Student: How does a nanobody grip a site where greasy side chains and exposed strand backbone lie among positive charges? The target is a peptidase S26 domain-containing protein from Alphaproteobacteria.

Target sequence: MARGSLIFFEPPGSPLLDKHFGEGPHLFGKRVLGLPGDVVSHEGAQVRVNGRVVGTRLEQTRLGLRLSPGPEGLIPRGCYYVGSDHPRGFDSRYAEVGFACSGQILGSGRAIL

Starting nanobody: EVQLVESGGGLVQPGRSLTLSCAASGFTVGDYLVGWYRQAPGKQRELVAAISGGEVVEIDSVRGRFTISRDNAKNSIYLQMNSLRPEDTALYYCARLVEDDGGFPFKPYWGQGTQVTVSS

A model of the two together, with the target as the first chain:
């Protein structure tokens, strides 16, 4: 698994996902922005991986549902920080997604020529 | 109008191979994340392969057995299925995967599907 890889994974079930998309399970496609051993930190609403900003947290979804800060610290073995550039991206910046870990990952992208 | 037309399904014996085809119209397959889903009786639809721009997405449950490919000239995608097993029996759908505007789960567009039955 390389930085920038597209992965497909199944986040934990939550009322938030069910409210937005109906009864789960739900499949997410996100980019790997943090690898095992990288350090995630939050500075105010900014989320950083090894000091580089990878997203900004919002306090609630478009429907007004609360979002919680995601995990900080070392990314564990077999786990990844995943996300996108989208301002409203629902990803590892929030506890409701957390890190995407190997048991949740259904597939990953590889380059073709 | 976006249309996806699957073909190539059928009855096959375990261990055999089958190639599914999907002809797309109303959009250019090379510009989107497109792929194959399947739905077995009593189960939810599941993604089995996808292809986008310069990447192929391999799904672990069928890794090494299923291969997706794209022919931009024919505006088509294909699923090569090898070493077929009875548990691969399902209705197979070609899909255009579109991410929600807030980065939430993909919303597929798909057609009627093509039946694959793997049985002795």
């Amino acid at each position: 698994m390389a930085r920038g890889s597209l992965i497909f994974f199944e986040p934990p079930g939550s009322p938030l996902l069910d409210k937005h998309f109906g009864e789960g399970p739900h499949l997410f496609g996100k980019r790997v922005l943090g690898l095992p051993g990288d350090v995630v930190s939050h500075e105010g609403a900014q989320v950083r991986v090894n000091g580089r900003v990878v997203g900004t947290r919002l306090e609630q979804t478009r429907l007004g549902l609360r979002l919680s800060p995601g995990p900080e610290g070392l990314i564990p073995r077999g786990c990844y920080y995943v996300g996108s550039d989208h301002p409203r991206g629902f990803d590892s910046r929030y506890a409701e997604v957390g890190f995407a870990c190997s048991g949740q990952i259904l597939g990953s992208g590889r380059a073709i020529l | 109008e976006v249309q996806l037309v699957e073909s190539g399904g059928g009855l096959v014996q375990p261990g055999r191979s089958l190639t599914l085809s999907c002809a797309a119209s109303g959009f250019t397959v090379g510009d989107y994340l497109v792929g194959w889903y399947r739905q077995a009786p009593g189960k939810q639809r599941e993604l089995v392969a996808a292809i986008s721009g310069g990447e192929v997405v391999e799904i672990d449950s069928v890794r090494g057995r299923f291969t997706i490919s794209r022919d931009n000239a024919k505006n088509s995608i294909y699923l090569q299925m090898n070493s077929l097993r009875p548990e691969d029996t399902a209705l197979y759908y070609c899909a255009r995967l579109v991410e929600d505007d807030g980065g939430f789960p993909f919303k597929p567009y798909w057609g009627q599907g093509t039946q694959v039955t793997v049985s002795s």

Tutor: It must cover nonpolar surface while giving polar groups partners. At the start, the binder's CDR2 region pairs backbones with the target stretch from L106 to I112, while its CDR3 loop reaches target F21, F28 and F90. Numbering is sequential along each chain, not an antibody scheme. All the structures and binding effects we discuss are computed, not measured.

Student: Take E58→Q, D100→V and F104→I. Binder E58 forms a salt bridge with target R110, D100 has no stable partner, and F104 lies against target H20, F21 and F90.

Tutor: This variant is predicted to impair binding. It has no reliable pose, so its contacts are unknown. Neutral glutamine cannot keep the salt bridge, which may contribute.

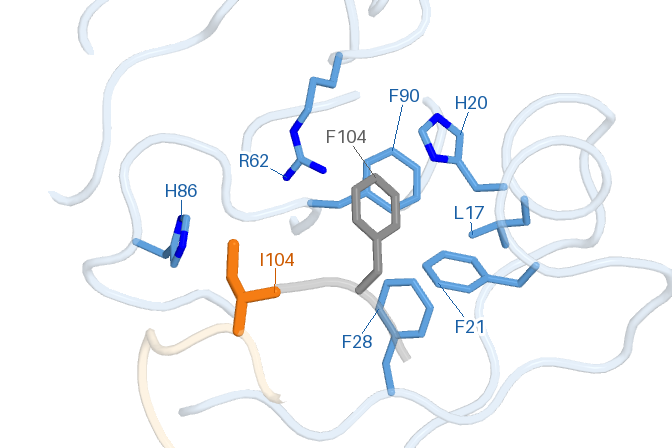
F104→I overlaid on the earlier pose near target H20, F21 and F90, with the old side chain gray, the new one orange and target residues blue. Dashes in these pictures mark polar contacts in a single prediction; the text follows the consensus of the predictions, so the two can differ.

Student: What about I51→L, V56→L and E58→R in CDR2? I51 and V56 both touch target I112, and E58 pairs with target R110.

Tutor: These swaps are predicted to be damaging. The pose is uncertain, but an arginine facing target R110 would plausibly replace attraction with repulsion.

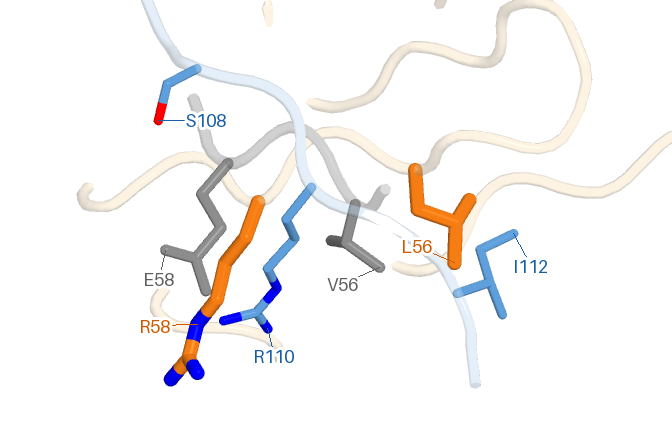
V56→L and E58→R beside target S108, R110 and I112.

Student: And E55→D, E58→D and G103→A? The glutamates pair with target R31 and R110 respectively, while G103 grazes target F90.

Tutor: Binding is predicted to be impaired, and no dependable pose emerges. Aspartate keeps the charge with less reach, but no single swap can be blamed.

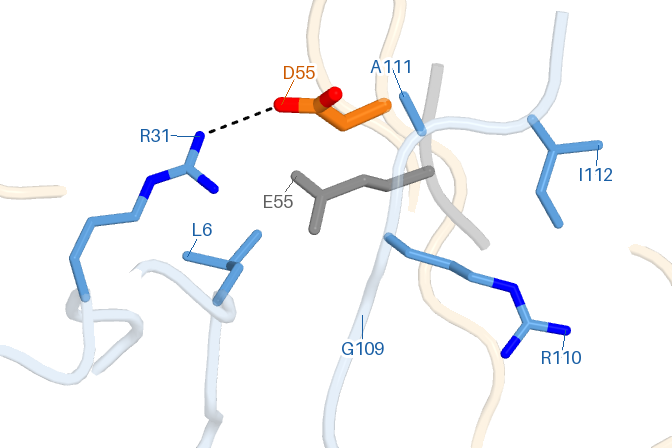
E55→D near target L6, R31 and R110.

Student: Consider L33→W, E58→R and D100→W. L33 in CDR1 rests on target F8, E58 pairs with target R110, and D100 lacks a steady contact.

Tutor: The set is predicted to be damaging. Without a trustworthy pose, crowding by the tryptophans and charge repulsion at 58 are only guesses.

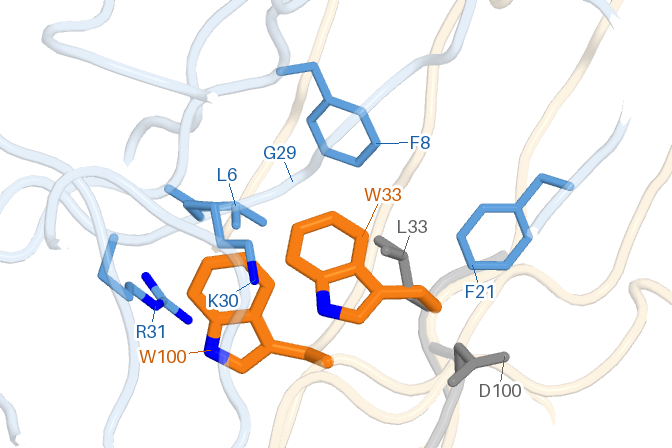
D100→W and L33→W overlaid on the earlier pose near target F8, F21 and K30.

Student: How about I59→Y, F104→I and P105→V? I59 skims target L106 and G107, F104 meets target H20, F21 and F90, and P105 meets target F21 and F28.

Tutor: They are predicted to impair binding, leaving the pose unresolved. Losing proline's ring may loosen CDR3. The starting design remains the running best.

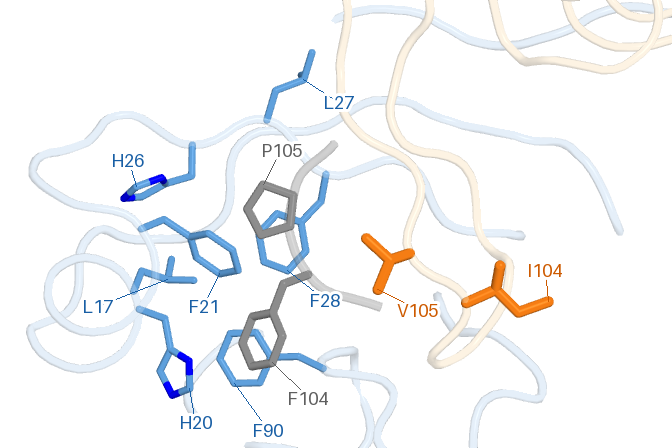
F104→I and P105→V overlaid on the earlier pose near target F21, F28 and F90.

Student: What of L33→V, E58→D and F106→L? L33 touches target F8, E58 holds target S108 and R110, and F106 in CDR3 has no stable partner.

Tutor: This is predicted to improve binding greatly and becomes the running best. V33 and D58 preserve the old contacts, salt bridge included. Binder L106 now nestles against target F8, L27 and F28 and forms a backbone hydrogen bond with that L27, while binder G103 gains one with target F90. The smaller leucine may let CDR3 settle closer, though the three swaps share the credit.

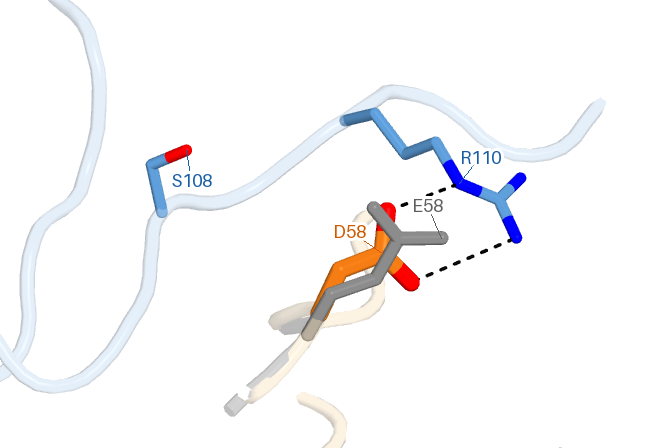
E58→D beside target S108 and R110.

Student: From there, take S52→R, G102→A and K107→N. S52 grazes target L6, G102 grazes target H86, R88 and G89, and K107 leans on target F21.

Tutor: The combination is predicted to be very damaging. R52 contacts target L6, A102 target R88, and N107 hydrogen-bonds to target F21. However, binder G103 loses its bond to target F90, and P105 leaves target L17 and H26. Perhaps replacing glycine shifts the loop.

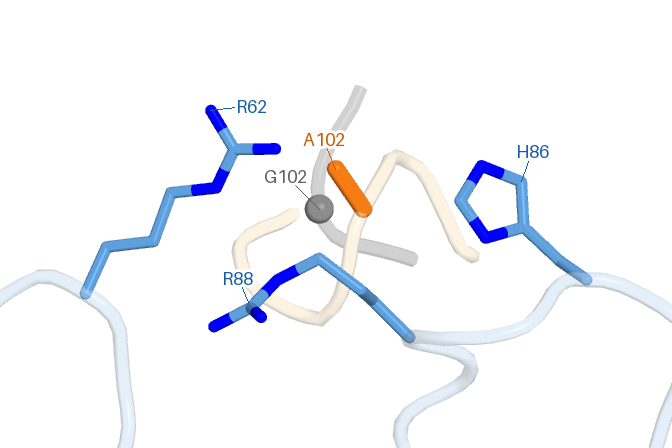
G102→A near target R62, H86 and R88.

Student: And V57→S, D58→W and F104→R? V57 sits against target L6, F8, G107 and S108, D58 pairs with target R110, and F104 covers target H20, F21, T61 and F90.

Tutor: These are predicted to impair binding severely, with no reliable pose. Serine probably suits the greasy patch poorly, and tryptophan cannot form the salt bridge.

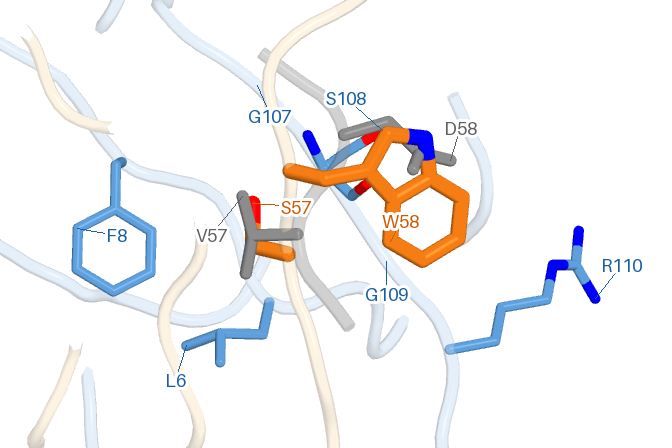
V57→S and D58→W near target L6, F8 and R110.

Student: What about V56→Q, I59→H and F104→T? V56 lies against target R110 and I112, I59 brushes target L106 and G107, and F104 covers the patch around target F21.

Tutor: A large impairment is predicted, and the binder's placement is uncertain. All three swaps make nonpolar side chains more polar, which could make burial costlier.

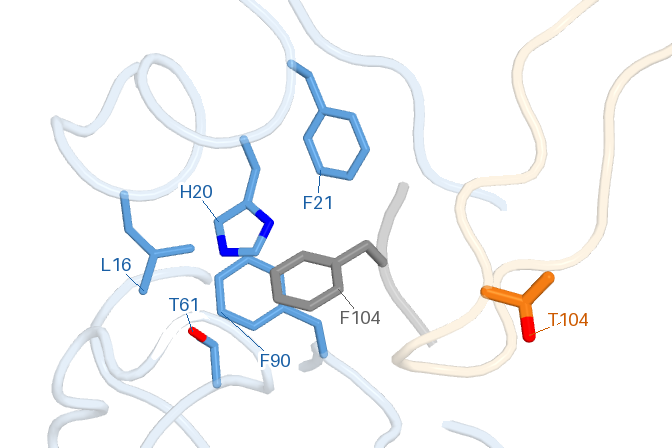
F104→T overlaid on the earlier pose near target H20, F21 and F90.

Student: Consider V34→M, G103→I and F104→G. V34 makes no steady contact, G103 hydrogen-bonds through its backbone to target K30 and F90, and F104 touches target H20, F21, T61 and F90.

Tutor: This variant is predicted to be highly advantageous and is the new running best. I103 keeps the bond to target K30 and fits against target H86, R88, G89 and F90. G104 makes only glancing contact, and M34 has no stable partner. Glycine may give isoleucine the room or flexibility to reach that target loop, but neither swap appears alone.

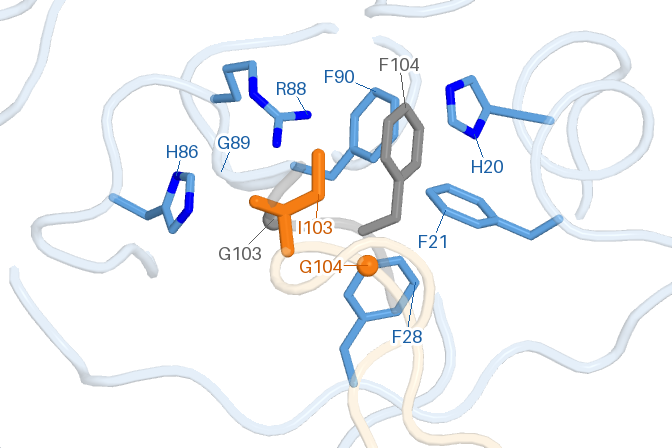
G103→I and F104→G among target F21, H86, R88 and F90.

Student: How do S52→V, G53→W and V56→H fare? S52 skims target L6, G53 skims target I112, and V56 rests on target R110 and I112.

Tutor: They are predicted to impair binding. V52 gains packing against target L6 and F8, but W53 hardly engages, and H56 keeps its backbone bond to target R110 without packing there. Binder V33 also loses target F8, suggesting that added bulk disturbs the fit.

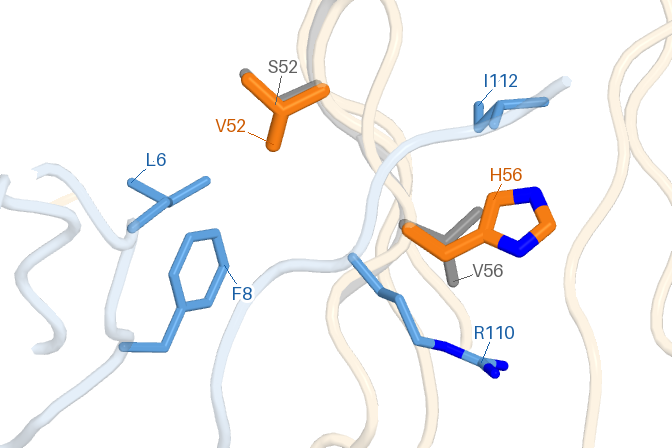
V56→H and S52→V near target L6, F8, R110 and I112.

Student: And S52→Y, I59→W and I103→Y? S52 brushes target L6, I59 now touches target L106, and I103 covers the target loop from H86 to F90.

Tutor: These are predicted to be damaging. Y52 makes little contact, W59 adds target F8 and G107, and Y103 hydrogen-bonds to target R62. Yet binder D60 loses its backbone bond to target L106, so the rings may gain contacts at the expense of strand pairing.

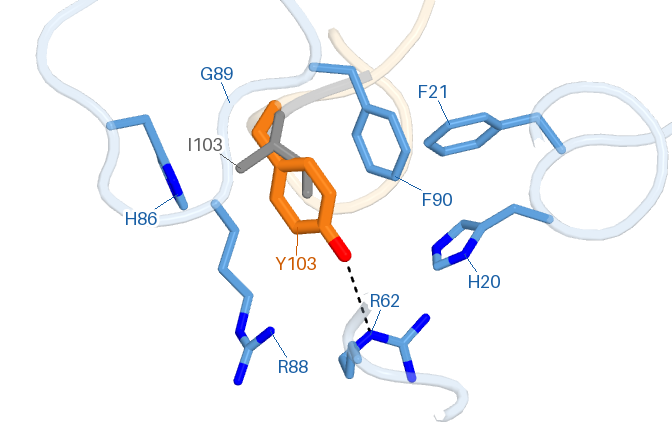
I103→Y near target R62, H86, R88 and F90.

Student: Take V98→D, E99→D and K107→T in CDR3. V98 has no steady partner, E99 grazes target G29 and K30, and K107 touches and hydrogen-bonds to target F21.

Tutor: This is predicted to improve binding and becomes the running best. None of the new residues contacts the target steadily. Instead, binder D100 gains a salt bridge with target R62, D101 meets target H86, and the G102 backbone bonds to target K30. The benefit seems indirect, perhaps from a reshaped, more negative loop facing a basic surface.

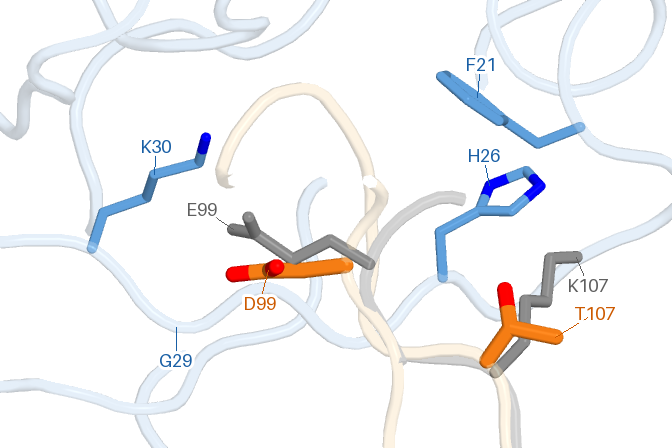
K107→T and E99→D near target F21, G29 and K30.

Student: What about A50→L, D58→F and L106→F? A50 touches target F8, D58 holds target S108 and R110, and binder L106 sits on target F8 and L27.

Tutor: Binding is predicted to be greatly impaired. L50 still touches target F8 and F106 adds target F28 and G29, but F58 loses both the salt bridge and the backbone bond. That lost anchor is a likely cause.

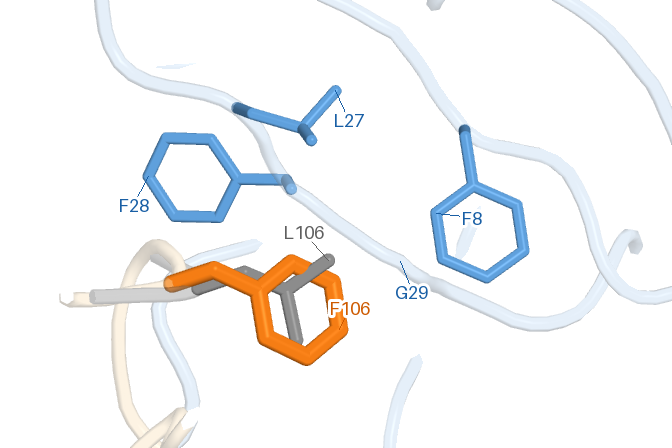
Binder L106→F among target F8, L27, F28 and G29.

Student: And V57→H, G102→Y and L106→W? V57 lies against target L6 and F8, G102 bonds to target K30, and binder L106 meets target F8 and L27.

Tutor: They are predicted to be very damaging, and no credible pose results. Each side chain grows, so crowding is plausible.

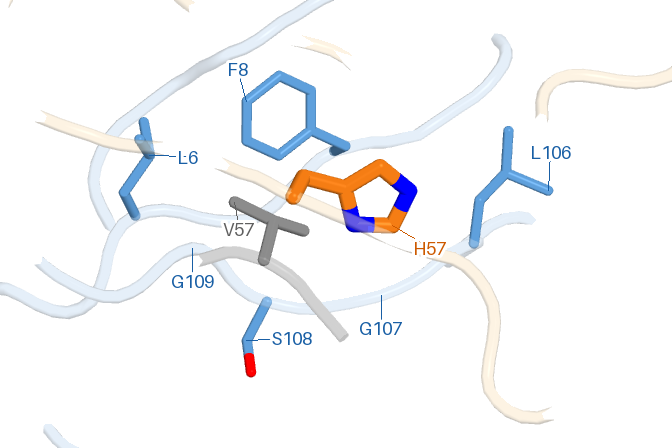
V57→H near target L6, F8, G107 and S108.

Student: Consider V57→I, D100→S and G102→Y. V57 contacts target L6, F8, G107 and S108, D100 pairs with target R62, and G102 bonds to target K30.

Tutor: This set is predicted to impair binding. I57 retains valine's contacts, but S100 gives up the salt bridge and Y102 the hydrogen bond, although binder I103 picks up a bond to target K30. The CDR3 swaps seem the likelier cause.

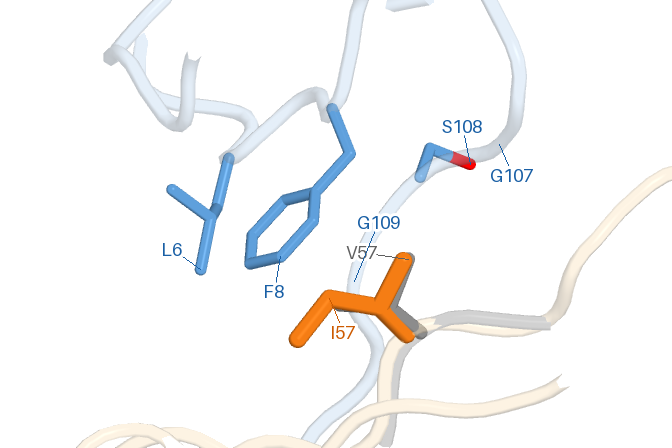
V57→I beside target L6, F8, G107 and S108.

Student: How about I103→L, G104→A and P105→L? I103 rests on target H86, R88 and F90, G104 skims target F21, F28 and K30, and P105 touches target F21, H26 and F28.

Tutor: The variant is predicted to be strongly damaging. L105 keeps proline's partners and A104 gains a backbone bond with target G29. L103, however, leaves target H86 and R88 for F21, and binder G102 loses target K30. Altered branching and backbone flexibility may reposition the loop tip.

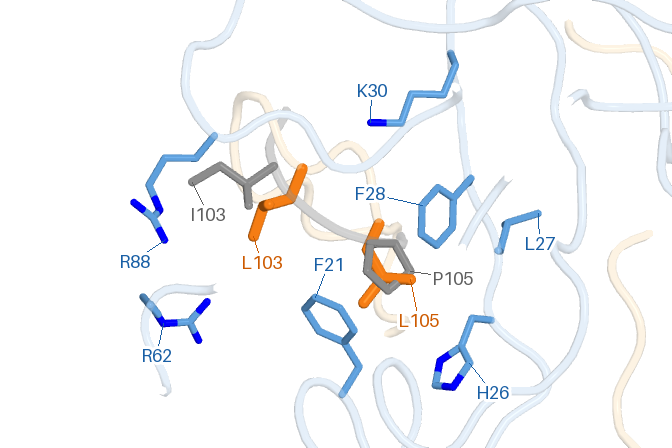
I103→L and P105→L near target F21, H26, F28 and K30.

Student: What of I103→P, G104→Y and L106→I? I103 also has a backbone bond with target F90, G104 makes only light contact, and binder L106 lies on target F8 and L27.

Tutor: These are predicted to impair binding sharply. Y104 reaches target F21 and I106 adds target F28, but P103 loses target F90, and binder D100 loses its salt bridge. Proline has no backbone NH to donate, which may help unseat the loop.

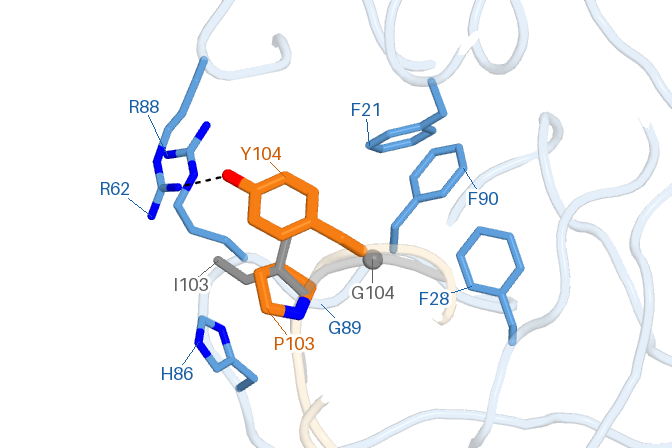
I103→P and G104→Y near target F21, H86, R88 and F90.

Student: Which design is best overall?

Tutor: The one carrying L33→V, V34→M, E58→D, V98→D, E99→D, G103→I, F104→G, F106→L and K107→T. It is predicted to improve binding greatly over the start, and its interface is modelled with confidence.

Final sequence: EVQLVESGGGLVQPGRSLTLSCAASGFTVGDYVMGWYRQAPGKQRELVAAISGGEVVDIDSVRGRFTISRDNAKNSIYLQMNSLRPEDTALYYCARLDDDDGIGPLTPYWGQGTQVTVSS

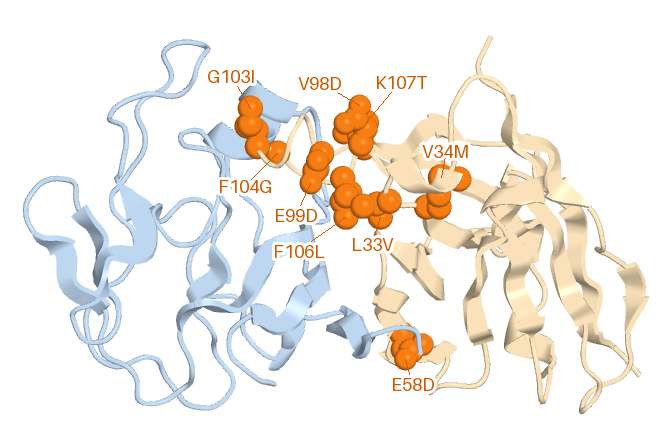
The final complex, with the target pale blue, the binder pale orange and side chains that differ from the start as orange spheres.

Student: So what does this target want from a binder?

Tutor: The predictions favor backbone pairing from binder G54, V56, D58 and D60 to target I112, R110, S108 and L106. They favor acids at binder 55, 58 and 100, facing target R31, R110 and R62, and modest nonpolar side chains at binder 33, 47, 50, 57 and 106 around target F8. In CDR3, they favor isoleucine at 103 between glycines, against target H86, R88 and F90, with proline at 105 against target F21, H26 and F28.

They disfavor removing the acid at 58, putting polar residues at 56 or 57, crowding CDR2 with large rings, and replacing glycine at 102. Because the swaps come in groups, each of these preferences is an inference.